The binder in this study covered a mostly helical surface of its target, a predicted nucleotidyltransferase from Halomonadaceae, possibly one domain of the full protein. On that surface, a leucine, a tryptophan and an isoleucine lay among polar and charged side chains. All structures were generated by a model, and the effects on binding were predicted from them, not measured.

Target sequence: MSLPQIDTSQSVDLLRDALSTLQAIYLFGSQATGEANAESDVDLAILLPRPLSAAQRWALAGELAERLNREVDLVDLRQASTVLQQQVLSEGRRLWACGSEADEFELMVQSEYWDLAIQRRGLIDDIKQRGSVHGG

Starting binder sequence: NEIVLEFRNGRLRVRKLPSPEEKLRREGNVVYLEFRVRGEIWELELTFPTEEISDEEAEEQAEAFAEILSRIVASLQ

Predicted structure:
Amino acid sequence: MSLPQIDTSQSVDLLRDALSTLQAIYLFGSQATGEANAESDVDLAILLPRPLSAAQRWALAGELAERLNREVDLVDLRQASTVLQQQVLSEGRRLWACGSEADEFELMVQSEYWDLAIQRRGLIDDIKQRGSVHGG
Amino acid sequence: NEIVLEFRNGRLRVRKLPSPEEKLRREGNVVYLEFRVRGEIWELELTFPTEEISDEEAEEQAEAFAEILSRIVASLQ
């Protein structure tokens, strides 16, 4: 059977078996946007109540890579930047979730991304309205 | 009956409506968007810190929140 484009069930099974407190799994990047080819990496993000150690993340990424026969980038989503969090949620697909924590997280990220966007708009508007003091 | 979230730069309120009124409308710095959950009508009210946000940006933000909130509301039923 062909696995290439959308067979992510192996990733879900592996991650759920390995991580008892797992709250959600997301696929993002080229595999999620439909731009993937046979050599594309697999970008996965996971939602956990507590951070993974670097060793755990590397071990899981390696195990996933062997299972999928592709390079795997595994992101601990709560530890990622707001920009990356928003990228995962807007471009990605939620493969699996348990309970309400994923929805609550997504709402928090959306609100934080909103706050960031508003702050940047305010700064740009201030610069435009004040003009250049030295350029007069 | 009502979910209220306060952000640093705005406010989000969600409430159930008895019947549909207007799917999308804007009054100054506030955008209202109706969304359905299992046949029930809910209204999202999103308050921006300024009226200078474009209609398009305001609508995009309201729709993004509504997508998430529809799942949350569904899980409560």

The minibinder had 77 residues, and every higher residue number below belongs to the target. Each design was built from and compared with the reference, the best binder so far, which was initially the starting sequence.

## Design 1: Arg8, Ile53 and Ile68

The first design combined R8K, I53Y and I68F. Arg8 had formed a salt bridge with target Asp115, Ile53 had touched Arg121, and Ile68 had rested against Glu106, Leu107 and Gln110. It came out behind in the prediction. The binder could not be placed reliably, so crowding by the larger rings remained only a possibility.

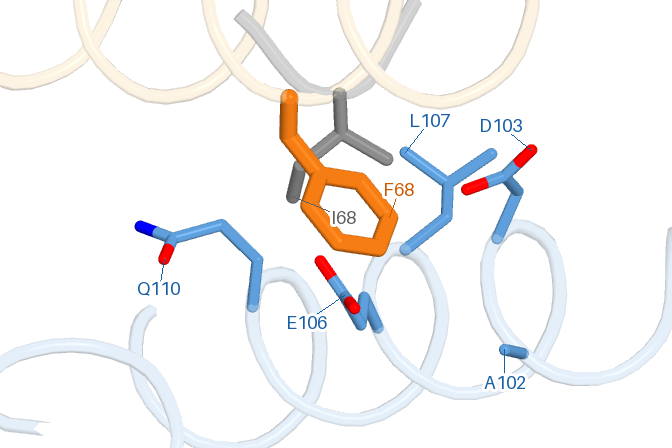
I68F near target Glu106, Leu107 and Gln110, overlaid on the earlier pose, with the old side chain gray, the new one orange and target residues blue. Here and below, any dashes link polar atoms that lie close in one sampled model; the discussion ignores those that don't recur across predictions.

## Design 2: Pro49, Phe65 and Leu69

P49N, F65Y and L69K altered residues that had met target Ile118 (Pro49), the stretch from Leu107 to Trp114 (Phe65) and Leu107 (Leu69). Predicted affinity fell. No dependable pose emerged, but each edit added polarity at a nonpolar contact, where shedding water would probably be costly.

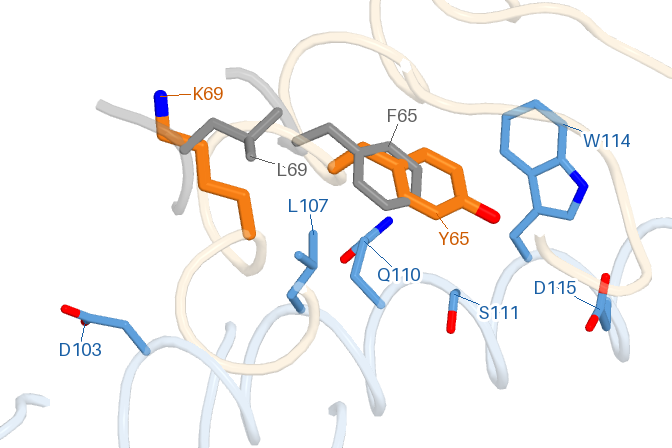
F65Y and L69K overlaid on the earlier pose, near target Leu107, Gln110, Ser111 and Trp114.

## Design 3: Phe7 and Gln61

F7H replaced a strand residue lying against target Ser111 and Trp114, while Q61V replaced a helix residue that touched Trp114 and hydrogen-bonded to Gln110. The pair was expected to hurt binding. The binder's position was uncertain, although valine's side chain could not have supplied that hydrogen bond.

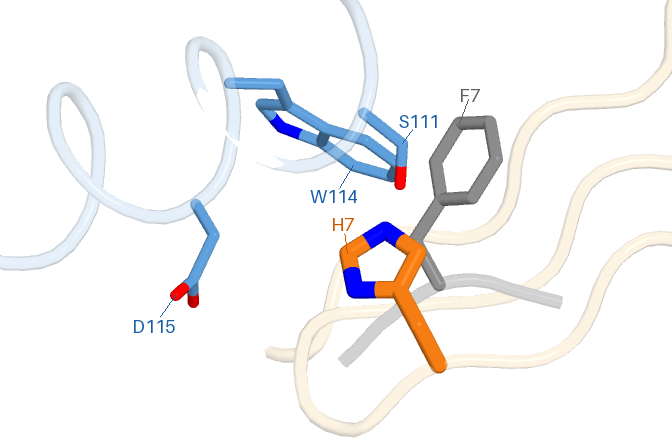
F7H beside target Ser111, Trp114 and Asp115.

## Design 4: Phe48 and Ser75

F48M changed a loop residue touching target Trp114, and S75Y a helix residue with no steady partner. Predicted affinity rose sharply, and this design became the reference.

Met48 kept the Trp114 contact, and Tyr75 reached target Gly99 and Ser100. Binder Ile53 also met Trp114, while Leu46 and Phe65 lost touch with it. The tyrosine plausibly extended the covered surface and flexible methionine may have allowed repacking, but neither edit was tested alone.

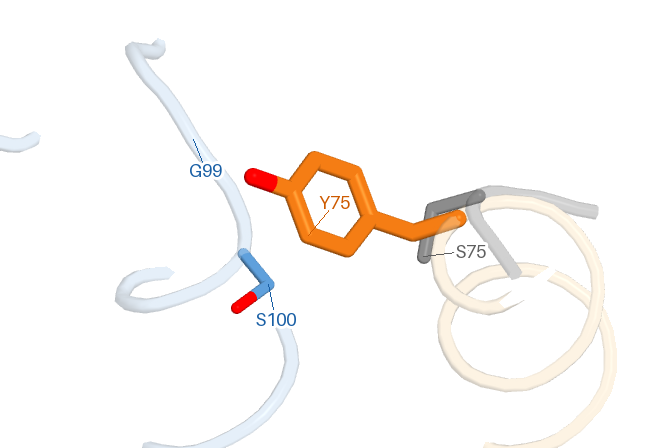
S75Y beside target Gly99 and Ser100.

## Design 5: Ala64 and Tyr75

Next came A64P and Y75D, both in the binder's helix. Ala64 had grazed target Gln110, and Tyr75 had covered Gly99 and Ser100. The edits were computed to be strongly unfavorable.

Pro64 contacted Gln110 and binder Leu46 regained Trp114, but Gln61 lost its hydrogen bond, and Asp75 sat near the target's acidic Asp103. Charge repulsion, loss of the ring and a helix distorted by proline could all have contributed.

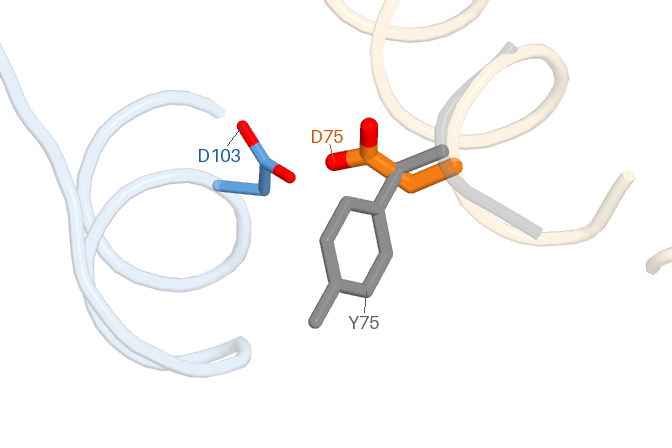
Y75D near target Asp103, with the old binder overlaid on the new pose.

## Design 6: Leu69 and Arg71

L69I was paired with R71D. Leu69 had touched target Leu107, and Arg71 had formed salt bridges with Asp103 and Glu106, despite the positive Arg94 nearby. This design came out far behind in the prediction. Its pose was unresolved, but putting a negative charge opposite an acidic patch seemed the likelier problem.

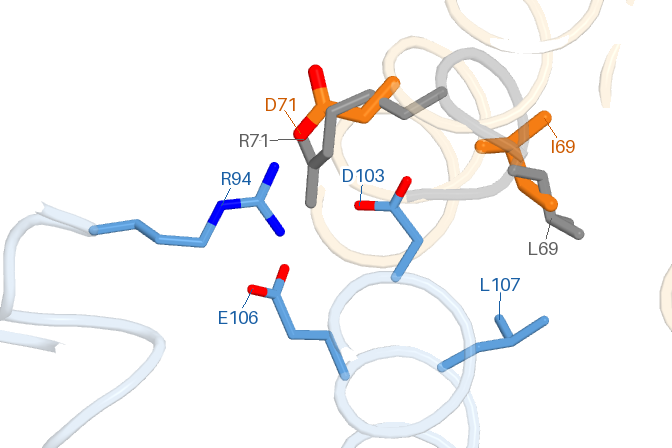
R71D and L69I with target Arg94, Asp103, Glu106 and Leu107.

## Design 7: Met48, Thr50 and Glu57

M48F restored the original residue at a contact with target Trp114, T50S changed a loop residue with no steady partner, and E57Q neutralized the side chain paired with Arg121. Together they were predicted to destabilize the complex greatly. Without a trustworthy pose, the loss of the salt bridge could not be separated from the undoing of an earlier edit.

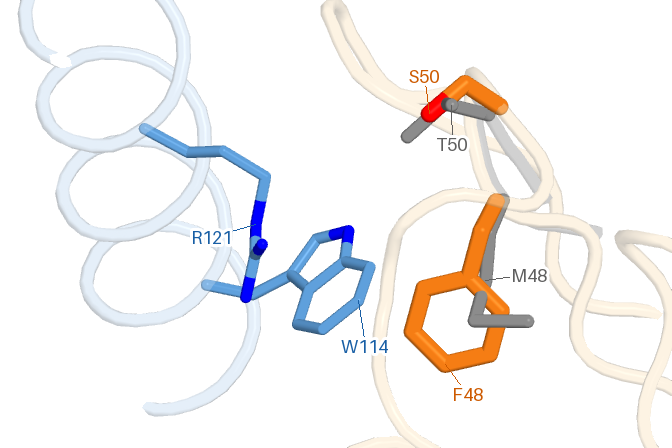
M48F and T50S overlaid on the earlier pose, with target Trp114 and Arg121.

## Design 8: Phe7 and Phe65

F7S and F65S exchanged aromatic rings for serine. Phe7 had lain against target Ser111 and Trp114, and Phe65 against Leu107, Gln110 and Ser111. Predicted affinity fell steeply, and the model found no convincing placement. Such small polar residues probably left the middle of the interface underfilled.

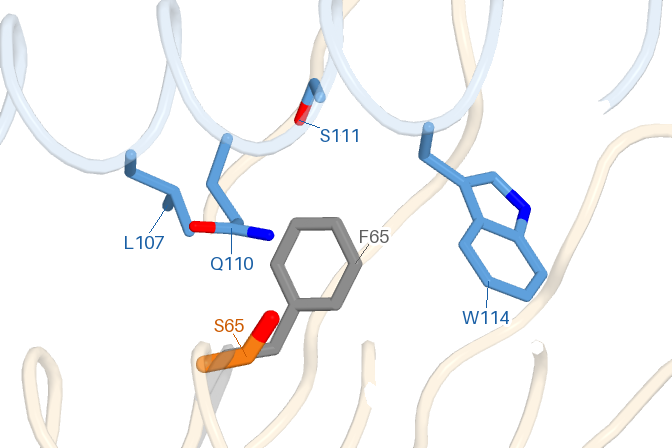
F65S facing target Leu107, Gln110, Ser111 and Trp114.

## Design 9: Leu5 and Ala64

L5V shortened a strand residue touching target Leu107, and A64R lengthened the helix residue that only brushed Gln110. The combination was computed to be favorable and became the reference.

Arg64 settled against Gln110, while Val5 retained just a faint contact with Leu107. Binder Glu57 gained contact with Trp114, and Asn9 lost a backbone hydrogen bond to it. Arginine's reach may have filled space that alanine left open, though its share of the gain was not isolated.

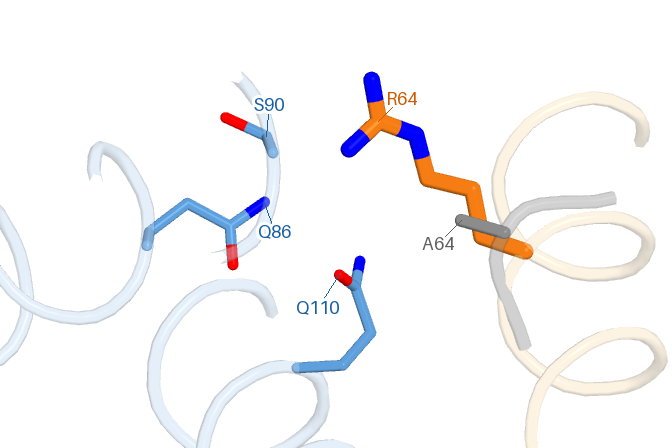
A64R with target Gln86, Ser90 and Gln110.

## Design 10: Arg8, Ile68 and Arg71

This design carried R8Y, I68L and R71L. Arg8 by now only skimmed target Asp115 and Gln119, Ile68 lay against Glu106, Leu107 and Gln110, and Arg71 bridged to Asp103 and Glu106. The edits were expected to hurt binding badly. No reliable pose was obtained, but leucine at 71, like aspartate before it, could not have kept the salt bridges.

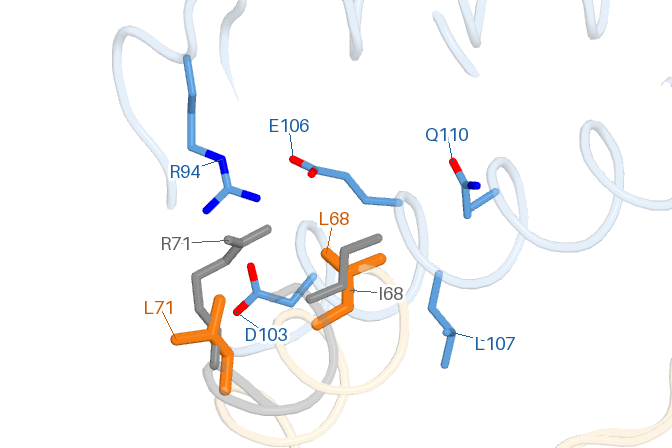
I68L and R71L with target Asp103, Glu106, Leu107 and Gln110.

## Design 11: Arg8, Ile53 and Ile68

R8N, I53D and I68R revisited the loose Arg8 contact, Ile53 on target Trp114, and Ile68 beside Leu107. The prediction put the design far behind the reference, with its placement in doubt. Both isoleucines had become charged residues, which probably suited those nonpolar partners poorly, even with acidic target residues near position 68.

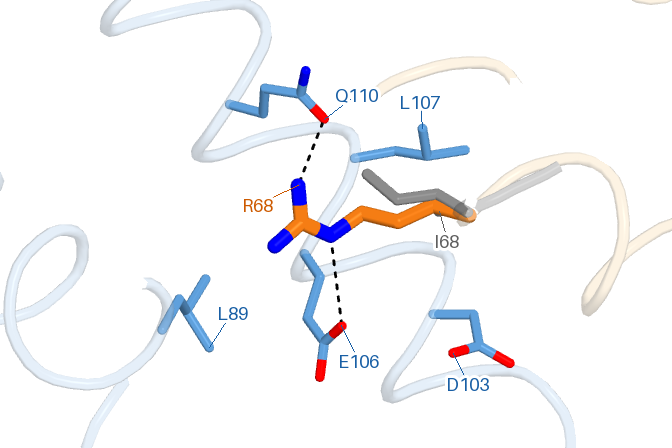
I68R among target Asp103, Glu106, Leu107 and Gln110.

## Design 12: Val5 and Glu52

V5L restored leucine where valine grazed target Leu107, and E52D shortened an acidic loop residue near Asp125. The pair was computed to be unfavorable. Leu5 regained the fuller contact with Leu107, and Asp52 remained near the like charge of Asp125. These contacts did not explain the loss.

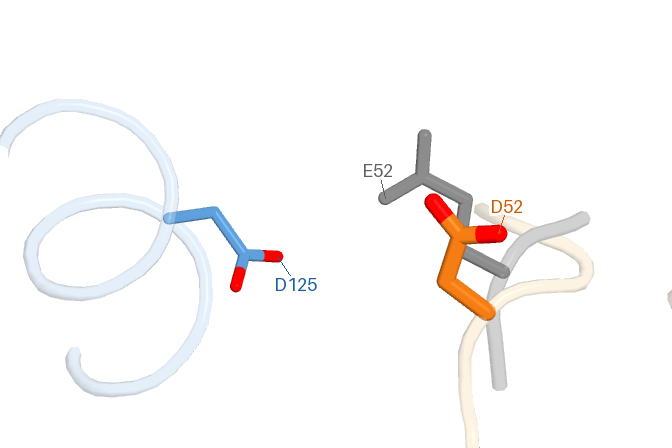
E52D near target Asp125.

## Design 13: Leu69 and Ile72

L69M and I72M put methionine in place of a leucine touching target Leu107 and an isoleucine touching Asp103, Glu104 and Leu107. Predicted affinity fell.

Met69 still met Leu107, but Met72 kept only Asp103. At Trp114, binder Asn9 recovered its backbone hydrogen bond and Glu57 lost contact. The branched side chains may have fitted this end of the helix more snugly.

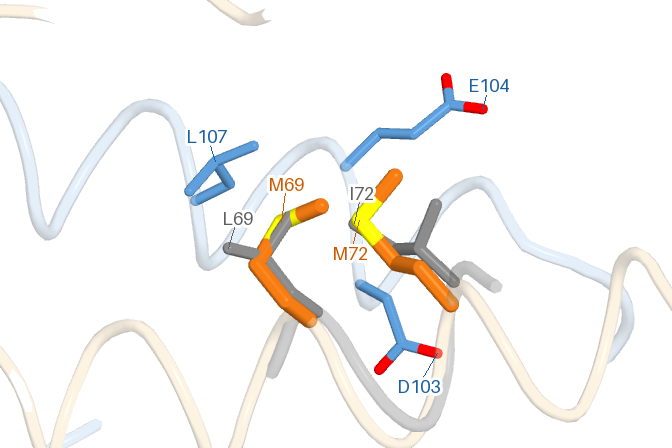
I72M and L69M with target Asp103, Glu104 and Leu107.

## Design 14: Phe7 and Glu57

F7Y and E57Y introduced tyrosines. Phe7 had touched target Ser111 and Trp114, while Glu57 had touched Trp114 and paired with Arg121. A large destabilization of the complex was predicted.

Tyr7 kept only Ser111, and Tyr57 stayed on Trp114 without the salt bridge. Losing that charge pair was a plausible cause, though the added hydroxyl at position 7 may also have fitted badly.

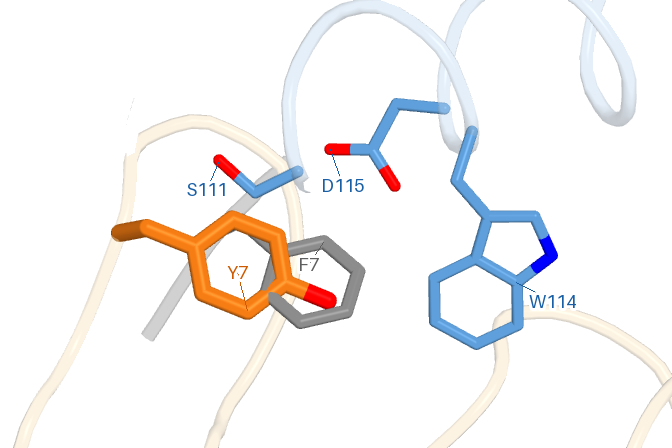
F7Y with target Ser111, Trp114 and Asp115.

## Design 15: Glu57 and Arg64

E57R reversed the charge that had paired with target Arg121, and R64M replaced the residue resting on Gln110. The design came out behind in the prediction. Arg57 now faced the like charge of Arg121, and Met64 merely brushed Gln86 and Gln110. Repulsion and looser packing both offered likely reasons.

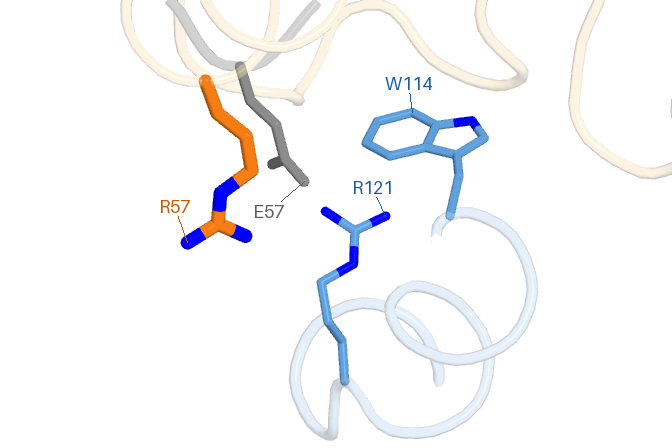
E57R with target Trp114 and Arg121.

## Design 16: Ile53, Phe65 and Ile68

I53V, F65Y and I68L were chemically conservative edits. Ile53 had touched target Trp114, Phe65 had spanned Leu107 to Trp114, and Ile68 had met Glu106, Leu107 and Gln110. Predicted affinity dropped sharply, and no pose could be trusted. F65Y and I68L had each appeared in a losing design before, hinting that exact shape mattered along this helix.

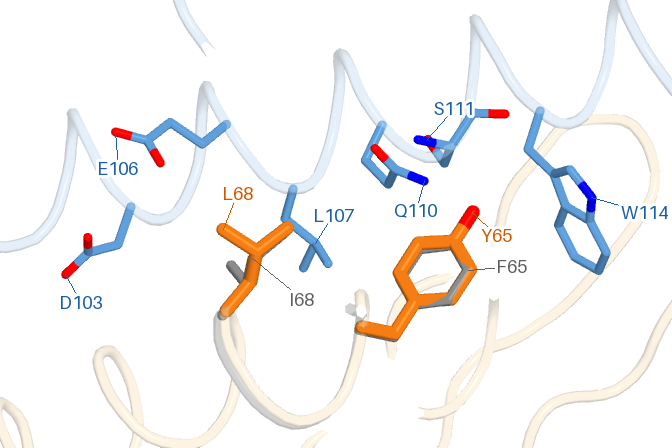
F65Y and I68L with target Glu106, Leu107, Gln110, Ser111 and Trp114.

## Design 17: Gln61 and Phe65

Q61S and F65Q changed neighboring turns of the binder's helix. Both old residues had touched target Trp114, Gln61 had hydrogen-bonded to Gln110, and Phe65 had also covered Leu107. The edits were expected to hurt severely. The binding geometry stayed unclear, but serine was probably too short to reach Gln110, and glutamine lacked a broad nonpolar face.

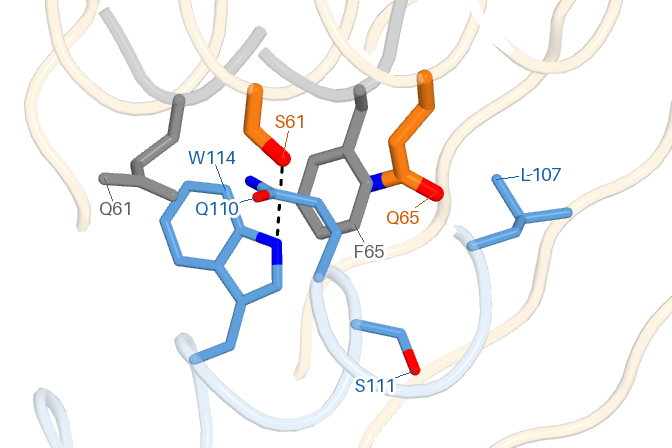
F65Q and Q61S with target Leu107, Gln110, Ser111 and Trp114.

## Design 18: Phe7, Leu12 and Val31

F7M, L12M and V31A all fell in the binder's strands. Phe7 had touched target Ser111 and Trp114, Leu12 had grazed Leu107, and Val31 had no steady partner. The edits were predicted to stabilize the complex, making this the reference.

Met7 kept only Ser111, Met12 pressed against Leu107, and Ala31 still had no regular target contact. Binder Leu46 regained Trp114, Glu57 hydrogen-bonded to it, and Ile68 reached Asp103. Flexible, nonpolar methionine may have let neighbors settle where the more polar histidine, serine and tyrosine at position 7 had not, although none was tested alone.

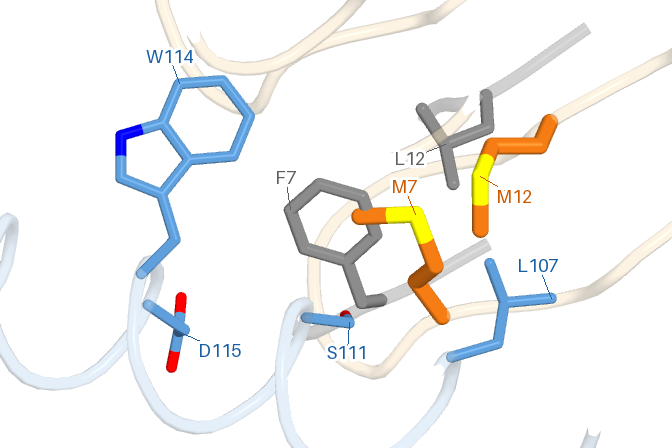
F7M and L12M with target Leu107, Ser111, Trp114 and Asp115.

## What the predictions favored

Design 18 was the best overall, with a confidently modelled interface and predicted affinity far above the start. It carried L5V, F7M, L12M, V31A, F48M, A64R and S75Y.

Final binder sequence: NEIVVEMRNGRMRVRKLPSPEEKLRREGNVAYLEFRVRGEIWELELTMPTEEISDEEAEEQAERFAEILSRIVAYLQ

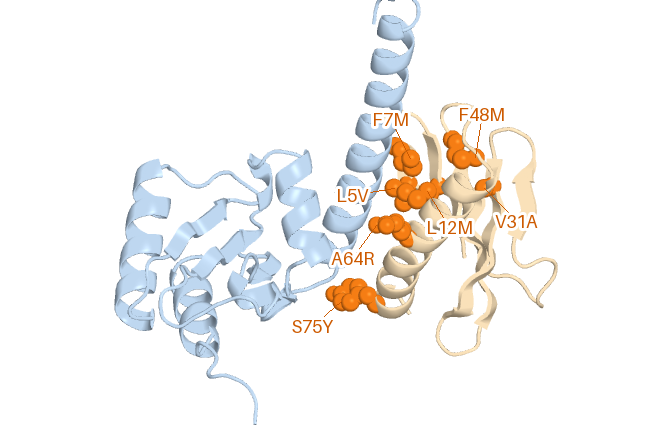
The final complex, with the target pale blue, the binder pale orange and side chains that differ from the start as orange spheres.

The predictions favored nonpolar cover for the target's hydrophobic residues. Binder Val5, Met12, Phe65, Ile68 and Leu69 surrounded Leu107, while Leu46, Met48, Ile53 and Phe65 met Trp114, and Pro49 and Ile53 covered Ile118. Around this core, they favored flexible Met7 at Ser111, long Arg64 at Gln110, branched Ile72 at Asp103 and Glu104, and aromatic Tyr75 over Gly99 and Ser100.

The polar anchors were a negative charge at binder position 57 for target Arg121, a positive charge at 71 for Asp103 and Glu106, and hydrogen bonds from Gln61 to Gln110 and Asn9 to Asp115. Because the edits came in groups, these preferences remained inferences. The predictions argued against removing or reversing those charges, placing an acid or proline in the helix at 75 or 64 respectively, adding polarity to the nonpolar core, and even modestly reshaping Phe65 and Ile68.